A binder at this site on a myxococcal CYTH domain-containing protein has to cover greasy side chains on strands and helices while also satisfying the arginines, acids and backbone groups among them. Burying hydrocarbon generally pays, but burying a polar group without a partner costs.

Target: MGTEIERKFLVDVARLPREALREGSRFVQGYLSLSPTVRVRVSERPGLPTEAWITVKGPGGLMRAEYEYAIPVEDARAMVLLCVASLRKTRFRVLVGDHVWDLDQYHDRYEGLWIAEIELDEPDEDFTRPPWITDEVTDDPAYTNAAIALGSLPTPTR

Starting nanobody: QVQLQESGGGLVQPGGSLRLSCSASGSFSIPDPMGWYRQALGKQRELVANIAIAGITAYIDSVKGRFTISRDNAKNMVYLQMNSLKPEDTAVYFCNAREFNEENVFELYDYWGQGTQVTVSS

Predicted structure:
Amino acid sequence: MGTEIERKFLVDVARLPREALREGSRFVQGYLSLSPTVRVRVSERPGLPTEAWITVKGPGGLMRAEYEYAIPVEDARAMVLLCVASLRKTRFRVLVGDHVWDLDQYHDRYEGLWIAEIELDEPDEDFTRPPWITDEVTDDPAYTNAAIALGSLPTPTR
Amino acid sequence: QVQLQESGGGLVQPGGSLRLSCSASGSFSIPDPMGWYRQALGKQRELVANIAIAGITAYIDSVKGRFTISRDNAKNMVYLQMNSLKPEDTAVYFCNAREFNEENVFELYDYWGQGTQVTVSS
């Protein structure tokens, strides 16, 4: 609530430990607005109740204003259908040192894309670097979830 | 099943205009959002514009102010008005539609048209 401090990295999937990939949560998230970001998310994890949230985010990369509220799941499902952009991803939570990383596997047109995110208390906070992260993309607008949802990150057509 | 058919491509001089059309058929629900992607020779497919059923739009920066996306929900049509065309807009333009299963939003379908060529050269 308030300000989110977050760094993002690309992932070397070949180095991911198998234990990191257990019990992921499935997300569908849609964007009602891209500026400011207004996002609706529905999340599922086996054996747990479905959850839904609406999130408003300010501009920026590393540090962003964030306001997030639980909403009824049925409302969120209807809201996803109104969005101009959407994505599906599976999120795994991975403990590395003293920090929990959000490890996101993207689906659909971005199958094969993985992004790791770490939330920090201070912008320059030290953290243990897992061996499976590569390039930092914190300030690259192409790697925001909004850009991924819109489909603006270029992909091979195969 | 949704089927998409593009039309309106062609050859045009720099500064010229074209209007692309995409018709959607075969679906009982209205696909949402609908949009346009393009792929230049030797390049990856990239977004051009999306439009939601409620009329919210999104564009990539390179086309803002020059291109306008619109839709006619009653006819299941989406349009891309392309003004002030530049040689770098030369590409195959693809119509795209996304459709969610209303009972399970984790199940979705992406539909693509066959593409229509736009060539901008003097």

The structures and binding effects here are all predictions, with nothing measured. Numbering runs sequentially along each chain rather than by an antibody scheme. Swaps are always in the binder, and each variant is built on and compared with the working design, the best so far.

The first variant changes Asn50 to Val in CDR2, where the asparagine hydrogen-bonds to the backbone of target Val84 and rests against Leu150. With this swap, the binder is predicted to bind less avidly. No reliable complex emerges. Valine cannot make that hydrogen bond, which may matter in this background.

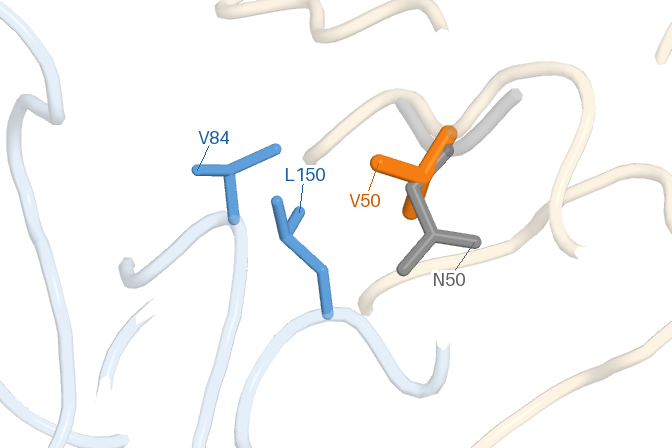
Asn50 to Val near target Val84 and Leu150, with the old side chain gray, the new one orange and target residues blue. Here and below, any dashes link polar atoms that lie close in one sampled model; some don't hold up in repeat predictions, and the text doesn't count them.

Next come three CDR3 swaps: Val105 to Ile, Leu108 to Lys and Asp110 to Glu. The originals respectively contact target Val28 and Arg77, contact Arg88 and Asp108, and graze Arg109. The predicted outcome is a large loss, with the binding geometry uncertain. Lysine could be repelled by target Arg88, but the swaps are not separated.

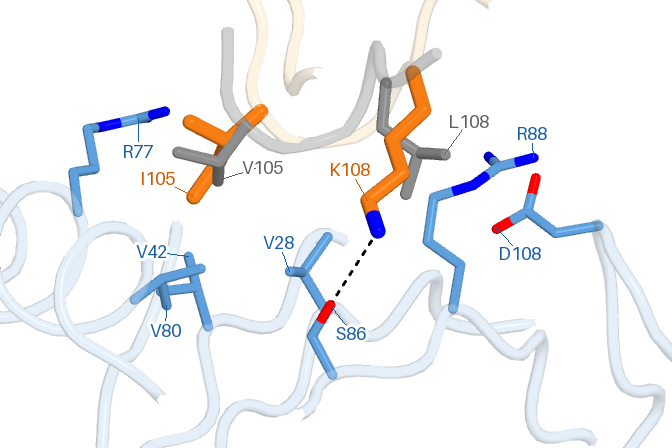
Val105 to Ile and Leu108 to Lys, with target residues including Val28, Arg77, Arg88 and Asp108.

Another variant combines Asp32 to Met, Phe106 to Glu and Asp110 to Gln. Both aspartates only brush the target, whereas Phe106 spreads across target Arg26, Phe27, Val28, Val42, Ser43 and Glu44. Against this variant, the working design is expected to remain much the better binder. The model cannot place the variant reliably. Replacing a broad ring with an acid beside target Glu44 is the likeliest problem.

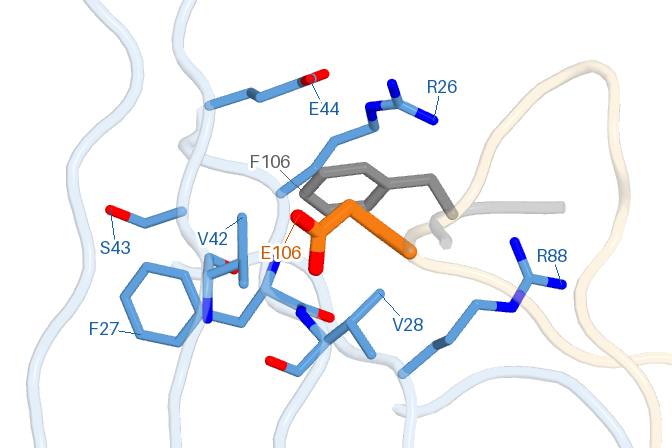
Phe106 to Glu, laid onto the earlier pose, with target Arg26 to Val28, Val42 to Glu44 and Arg88.

Phe100 to Tyr alters a CDR3 ring nestled among target Val28, Val80, Leu81 and Ser86. The computed effect is unfavorable for binding, and the placement becomes uncertain. Only a hydroxyl is added, so this mostly nonpolar pocket probably lacks room or a partner for it.

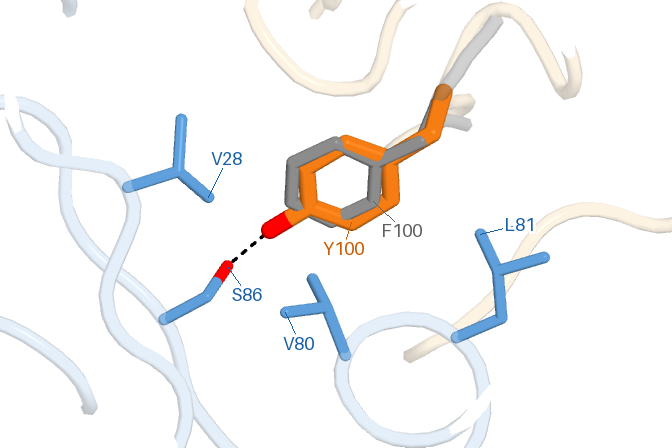
Phe100 to Tyr among target Val28, Val80, Leu81 and Ser86.

Ala58 to Glu, Arg98 to Met and Asp110 to Glu arrive together. Ala58 touches target Leu150, while Arg98 hydrogen-bonds to Ser86 and, like Asp110, lies near target Arg109. The modelled interface binds worse and has no settled arrangement. Lost hydrogen bonds or a charge against leucine could outweigh any relief of the repulsion between arginines.

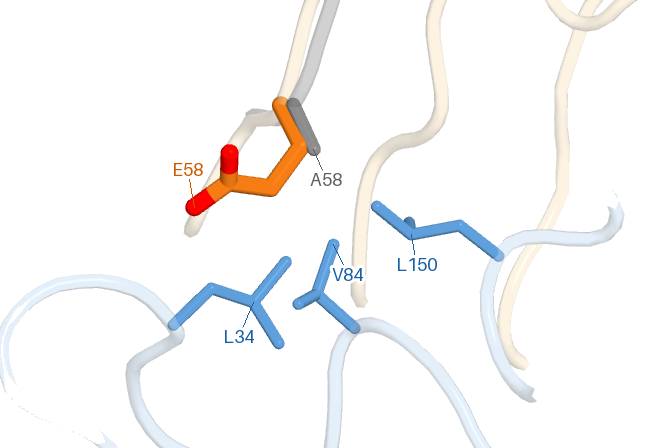
Ala58 to Glu near target Leu34, Val84 and Leu150.

Now take Asp32 to Asn, Val105 to Ile and Asp110 to Glu. Asp32, in CDR1, skims target Leu81 to Cys83, Val105 meets Val28 and Arg77, and Asp110 grazes Arg109. With all three present, the binder's hold is predicted to tighten, and this becomes the working design.

Asn32 hydrogen-bonds to the backbone of target Leu81 and Cys83, Ile105 lies against Val42 and Arg77, and Glu110 forms a salt bridge with Arg109. An amide can donate to backbone carbonyls where a carboxylate cannot, and glutamate reaches farther than aspartate. Either could help, though no swap is isolated.

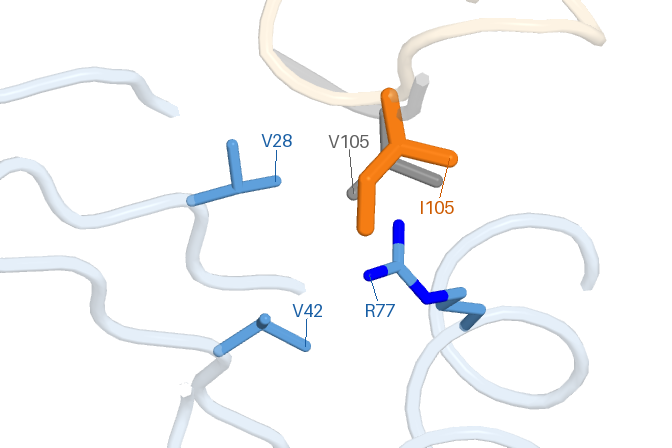
Val105 to Ile beside target Val28, Val42 and Arg77.

The next variant carries Ile51 to Leu, Ile105 to Arg and Phe106 to Leu. Ile51 hardly meets target Val84, while the other two cover the patch around Val42. This binder is expected to bind far less avidly, and no dependable complex is found. Arginine beside target Arg77 and the loss of the ring are both plausible causes.

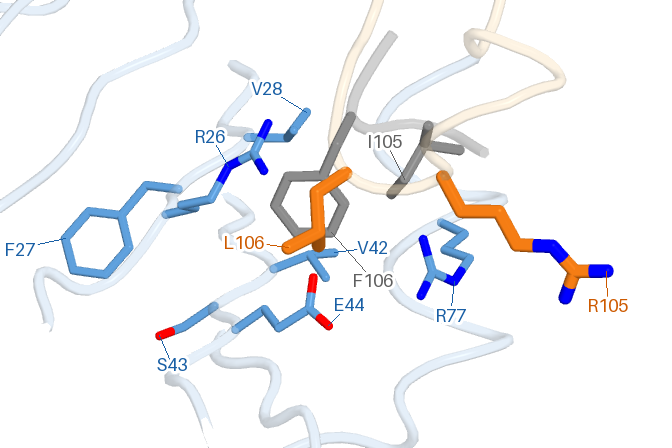
Phe106 to Leu and Ile105 to Arg, with target residues including Phe27, Val28, Val42 and Arg77.

Pro33 to Val is paired with Leu108 to Lys. The CDR1 proline sits on target Val84, and the leucine now only skirts Ser86, Arg88 and Asp108. The computed result is a large loss, with the docking unresolved. Lys108 has now appeared in two heavy losses, which makes it the suspect.

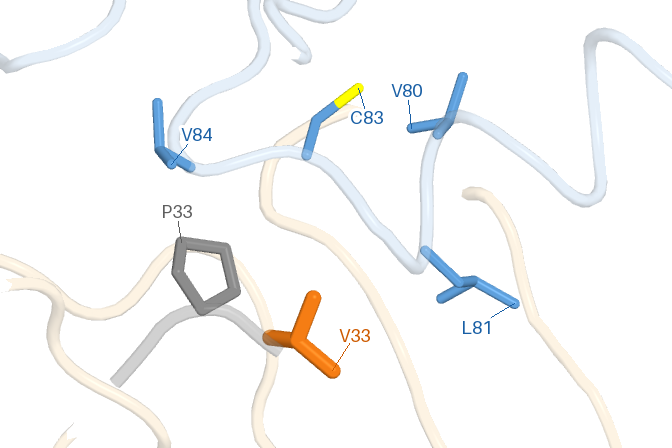
Pro33 to Val near target Val80, Leu81, Cys83 and Val84.

Ile30 to Ser accompanies Asn50 to Val. Ile30 has no lasting target contact, and Asn50 still meets target Val84 and Leu150. The pair is predicted to outperform the working design, and both swaps are kept. Ser30 makes no lasting contact either, and Val50 only brushes the same two residues, so the contacts do not explain the gain. Since Val50 alone set back the starting design, its effect may depend on Ser30 or the earlier swaps.

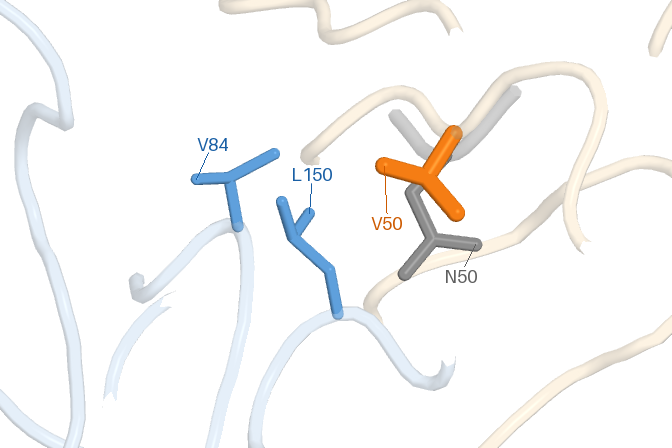
Asn50 to Val beside target Val84 and Leu150.

Pro33 to Val is then tried alone, again replacing the proline on target Val84. The predicted effect is favorable, and the swap is carried forward. Val33 keeps that contact, and binder Ile56 gains one with target Leu32. Removing proline's constraint may let the loops settle better. This further implicates Lys108 in the earlier pairing, although the background has changed.

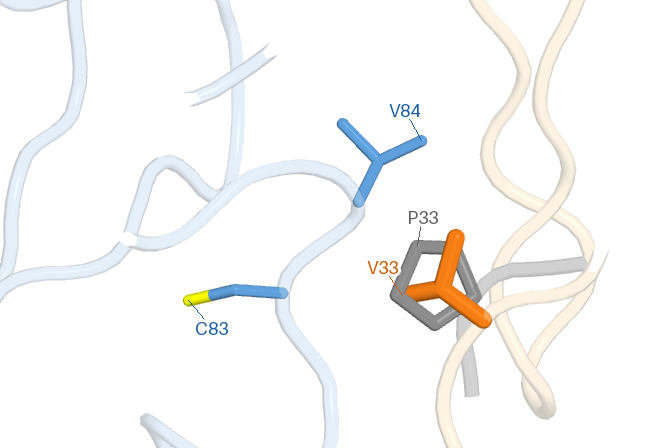
Pro33 to Val next to target Cys83 and Val84.

Ile53 to Met comes with Ile105 to Leu. Ile53 lightly touches target Leu81 and Leu82, and Ile105 now contacts Val28, Val42, Arg77 and Val80. The interface is computed to bind worse. Met53 has no steady contact, Leu105 trades target Val42 for Leu81, and binder Phe106 also loses Val42. Isoleucine's branching may fit better, though Met53 could share the blame.

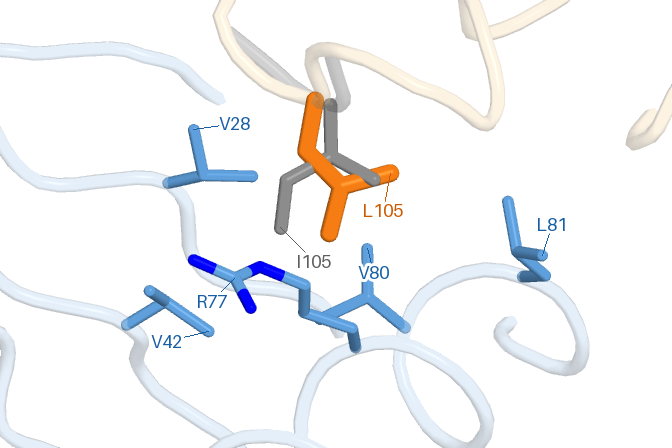
Ile105 to Leu among target Val28, Val42, Arg77, Val80 and Leu81.

Arg98 to Pro and Leu108 to Met follow. Arg98 now hydrogen-bonds to the backbone of target Ser86 and Ala149, while Leu108 sits loosely near Arg88 and Asp108. With both swaps, the hold is expected to loosen greatly. Met108 reaches target Asp108, but Pro98 makes no lasting contact. Losing the arginine's hydrogen bonds, and perhaps distorting CDR3, probably dominates.

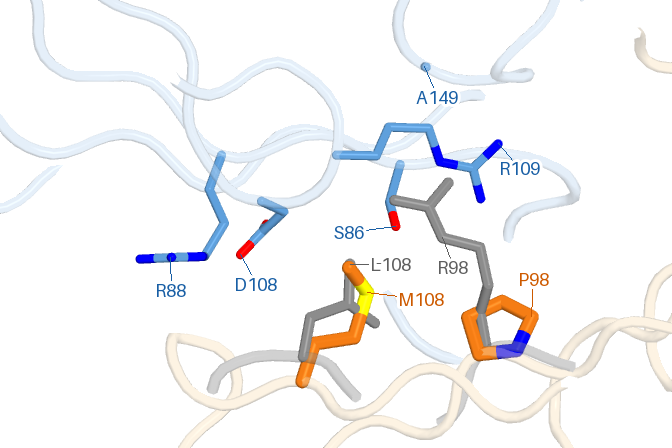
Leu108 to Met and Arg98 to Pro, with target Ser86, Arg88, Asp108, Arg109 and Ala149.

Then come Ala52 to Tyr, Leu108 to Asn and Glu110 to Arg. Ala52 rests on target Val84, Leu108 is peripheral, and Glu110 pairs with target Arg109. The binder is predicted to bind much less avidly, and its position is left in doubt. Tyrosine could crowd Val84, and the charge reversal would turn attraction into repulsion.

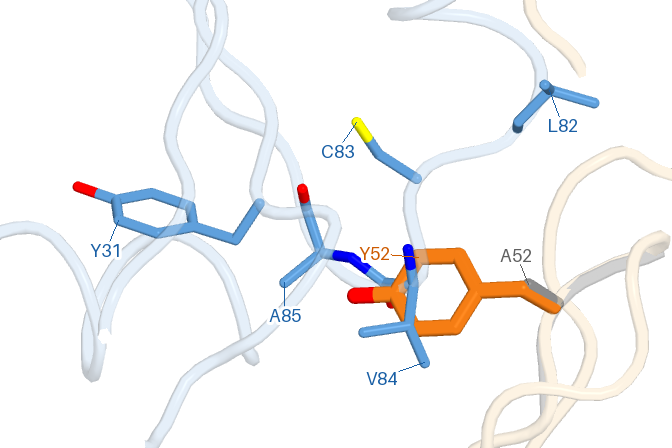
Ala52 to Tyr, laid onto the earlier pose, near target Tyr31 and Leu82 to Ala85.

Val33 to Tyr and Val50 to Ile enlarge two residues that both now lean on target Val84. The predicted outcome is a large loss. Tyr33 extends to target Ala85 and hydrogen-bonds to Ser86, while Ile50 shifts to Leu150. However, Asn32 loses its bond to target Leu81, and Ile56 leaves Leu32. The added bulk seems to displace existing contacts.

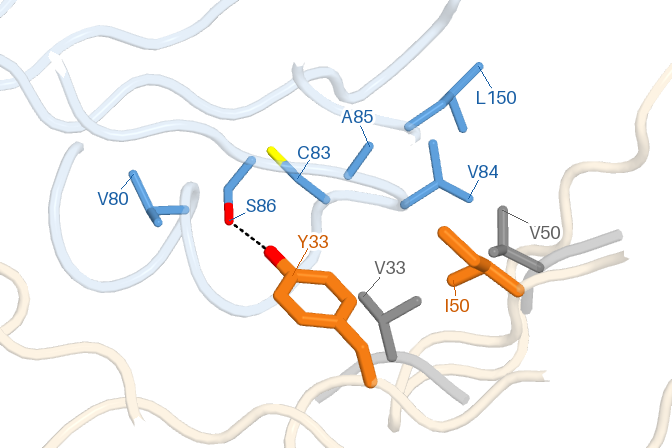
Val33 to Tyr and Val50 to Ile, with target residues including Val84, Ala85, Ser86 and Leu150.

Ala52 to Ile changes only the CDR2 methyl group against target Val84. The working design is predicted to remain far the better binder. Ile52 adds target Leu82, but Asn32 loses its hydrogen bond, Val33 comes off Val84, and framework Leu47 leaves Ser152. The larger side chain probably wedges the surfaces apart.

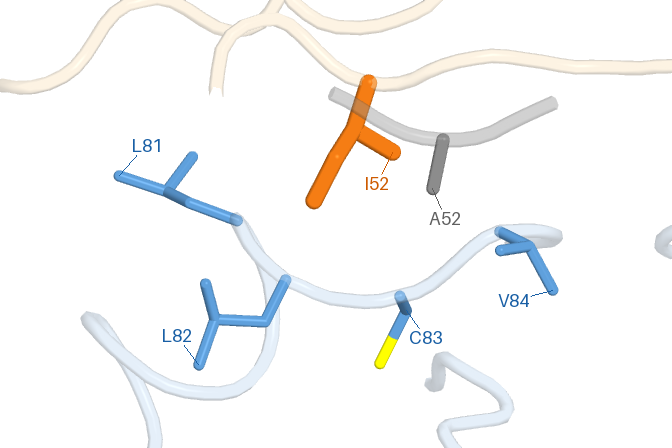
Ala52 to Ile against target Leu81 to Val84.

The overall best is the tenth variant, carrying Ile30 to Ser, Asp32 to Asn, Pro33 to Val, Asn50 to Val, Val105 to Ile and Asp110 to Glu. Its interface is modelled with confidence, and it is predicted to bind far better than the start.

Final nanobody: QVQLQESGGGLVQPGGSLRLSCSASGSFSSPNVMGWYRQALGKQRELVAVIAIAGITAYIDSVKGRFTISRDNAKNMVYLQMNSLKPEDTAVYFCNAREFNEENIFELYEYWGQGTQVTVSS

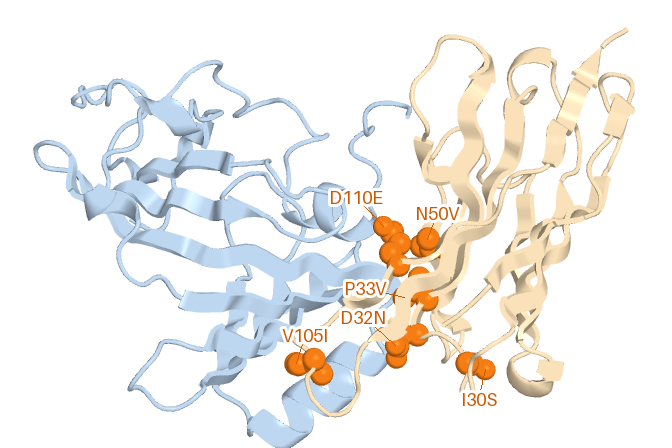
The final complex, target pale blue and binder pale orange, with side chains changed from the start as orange spheres.

The predictions favor compact nonpolar residues around target Val84: valine at binder position 33, alanine at 52 and, in the later background, valine at 50. Phe100, Ile105 and Phe106 cover the hydrophobic surface around target Val28, Val42 and Val80. The favored designs also have Asn32 and Arg98 bonding to target backbone, with Glu110 and framework Tyr37 engaging target Arg109.

The predictions disfavor extra bulk at binder position 52 and a hydroxyl at 100. Less certainly, since these swaps came in combinations, they argue against enlarging 33 and 50, replacing Arg98 or Phe106, and putting positive charge at 105, 108 or 110.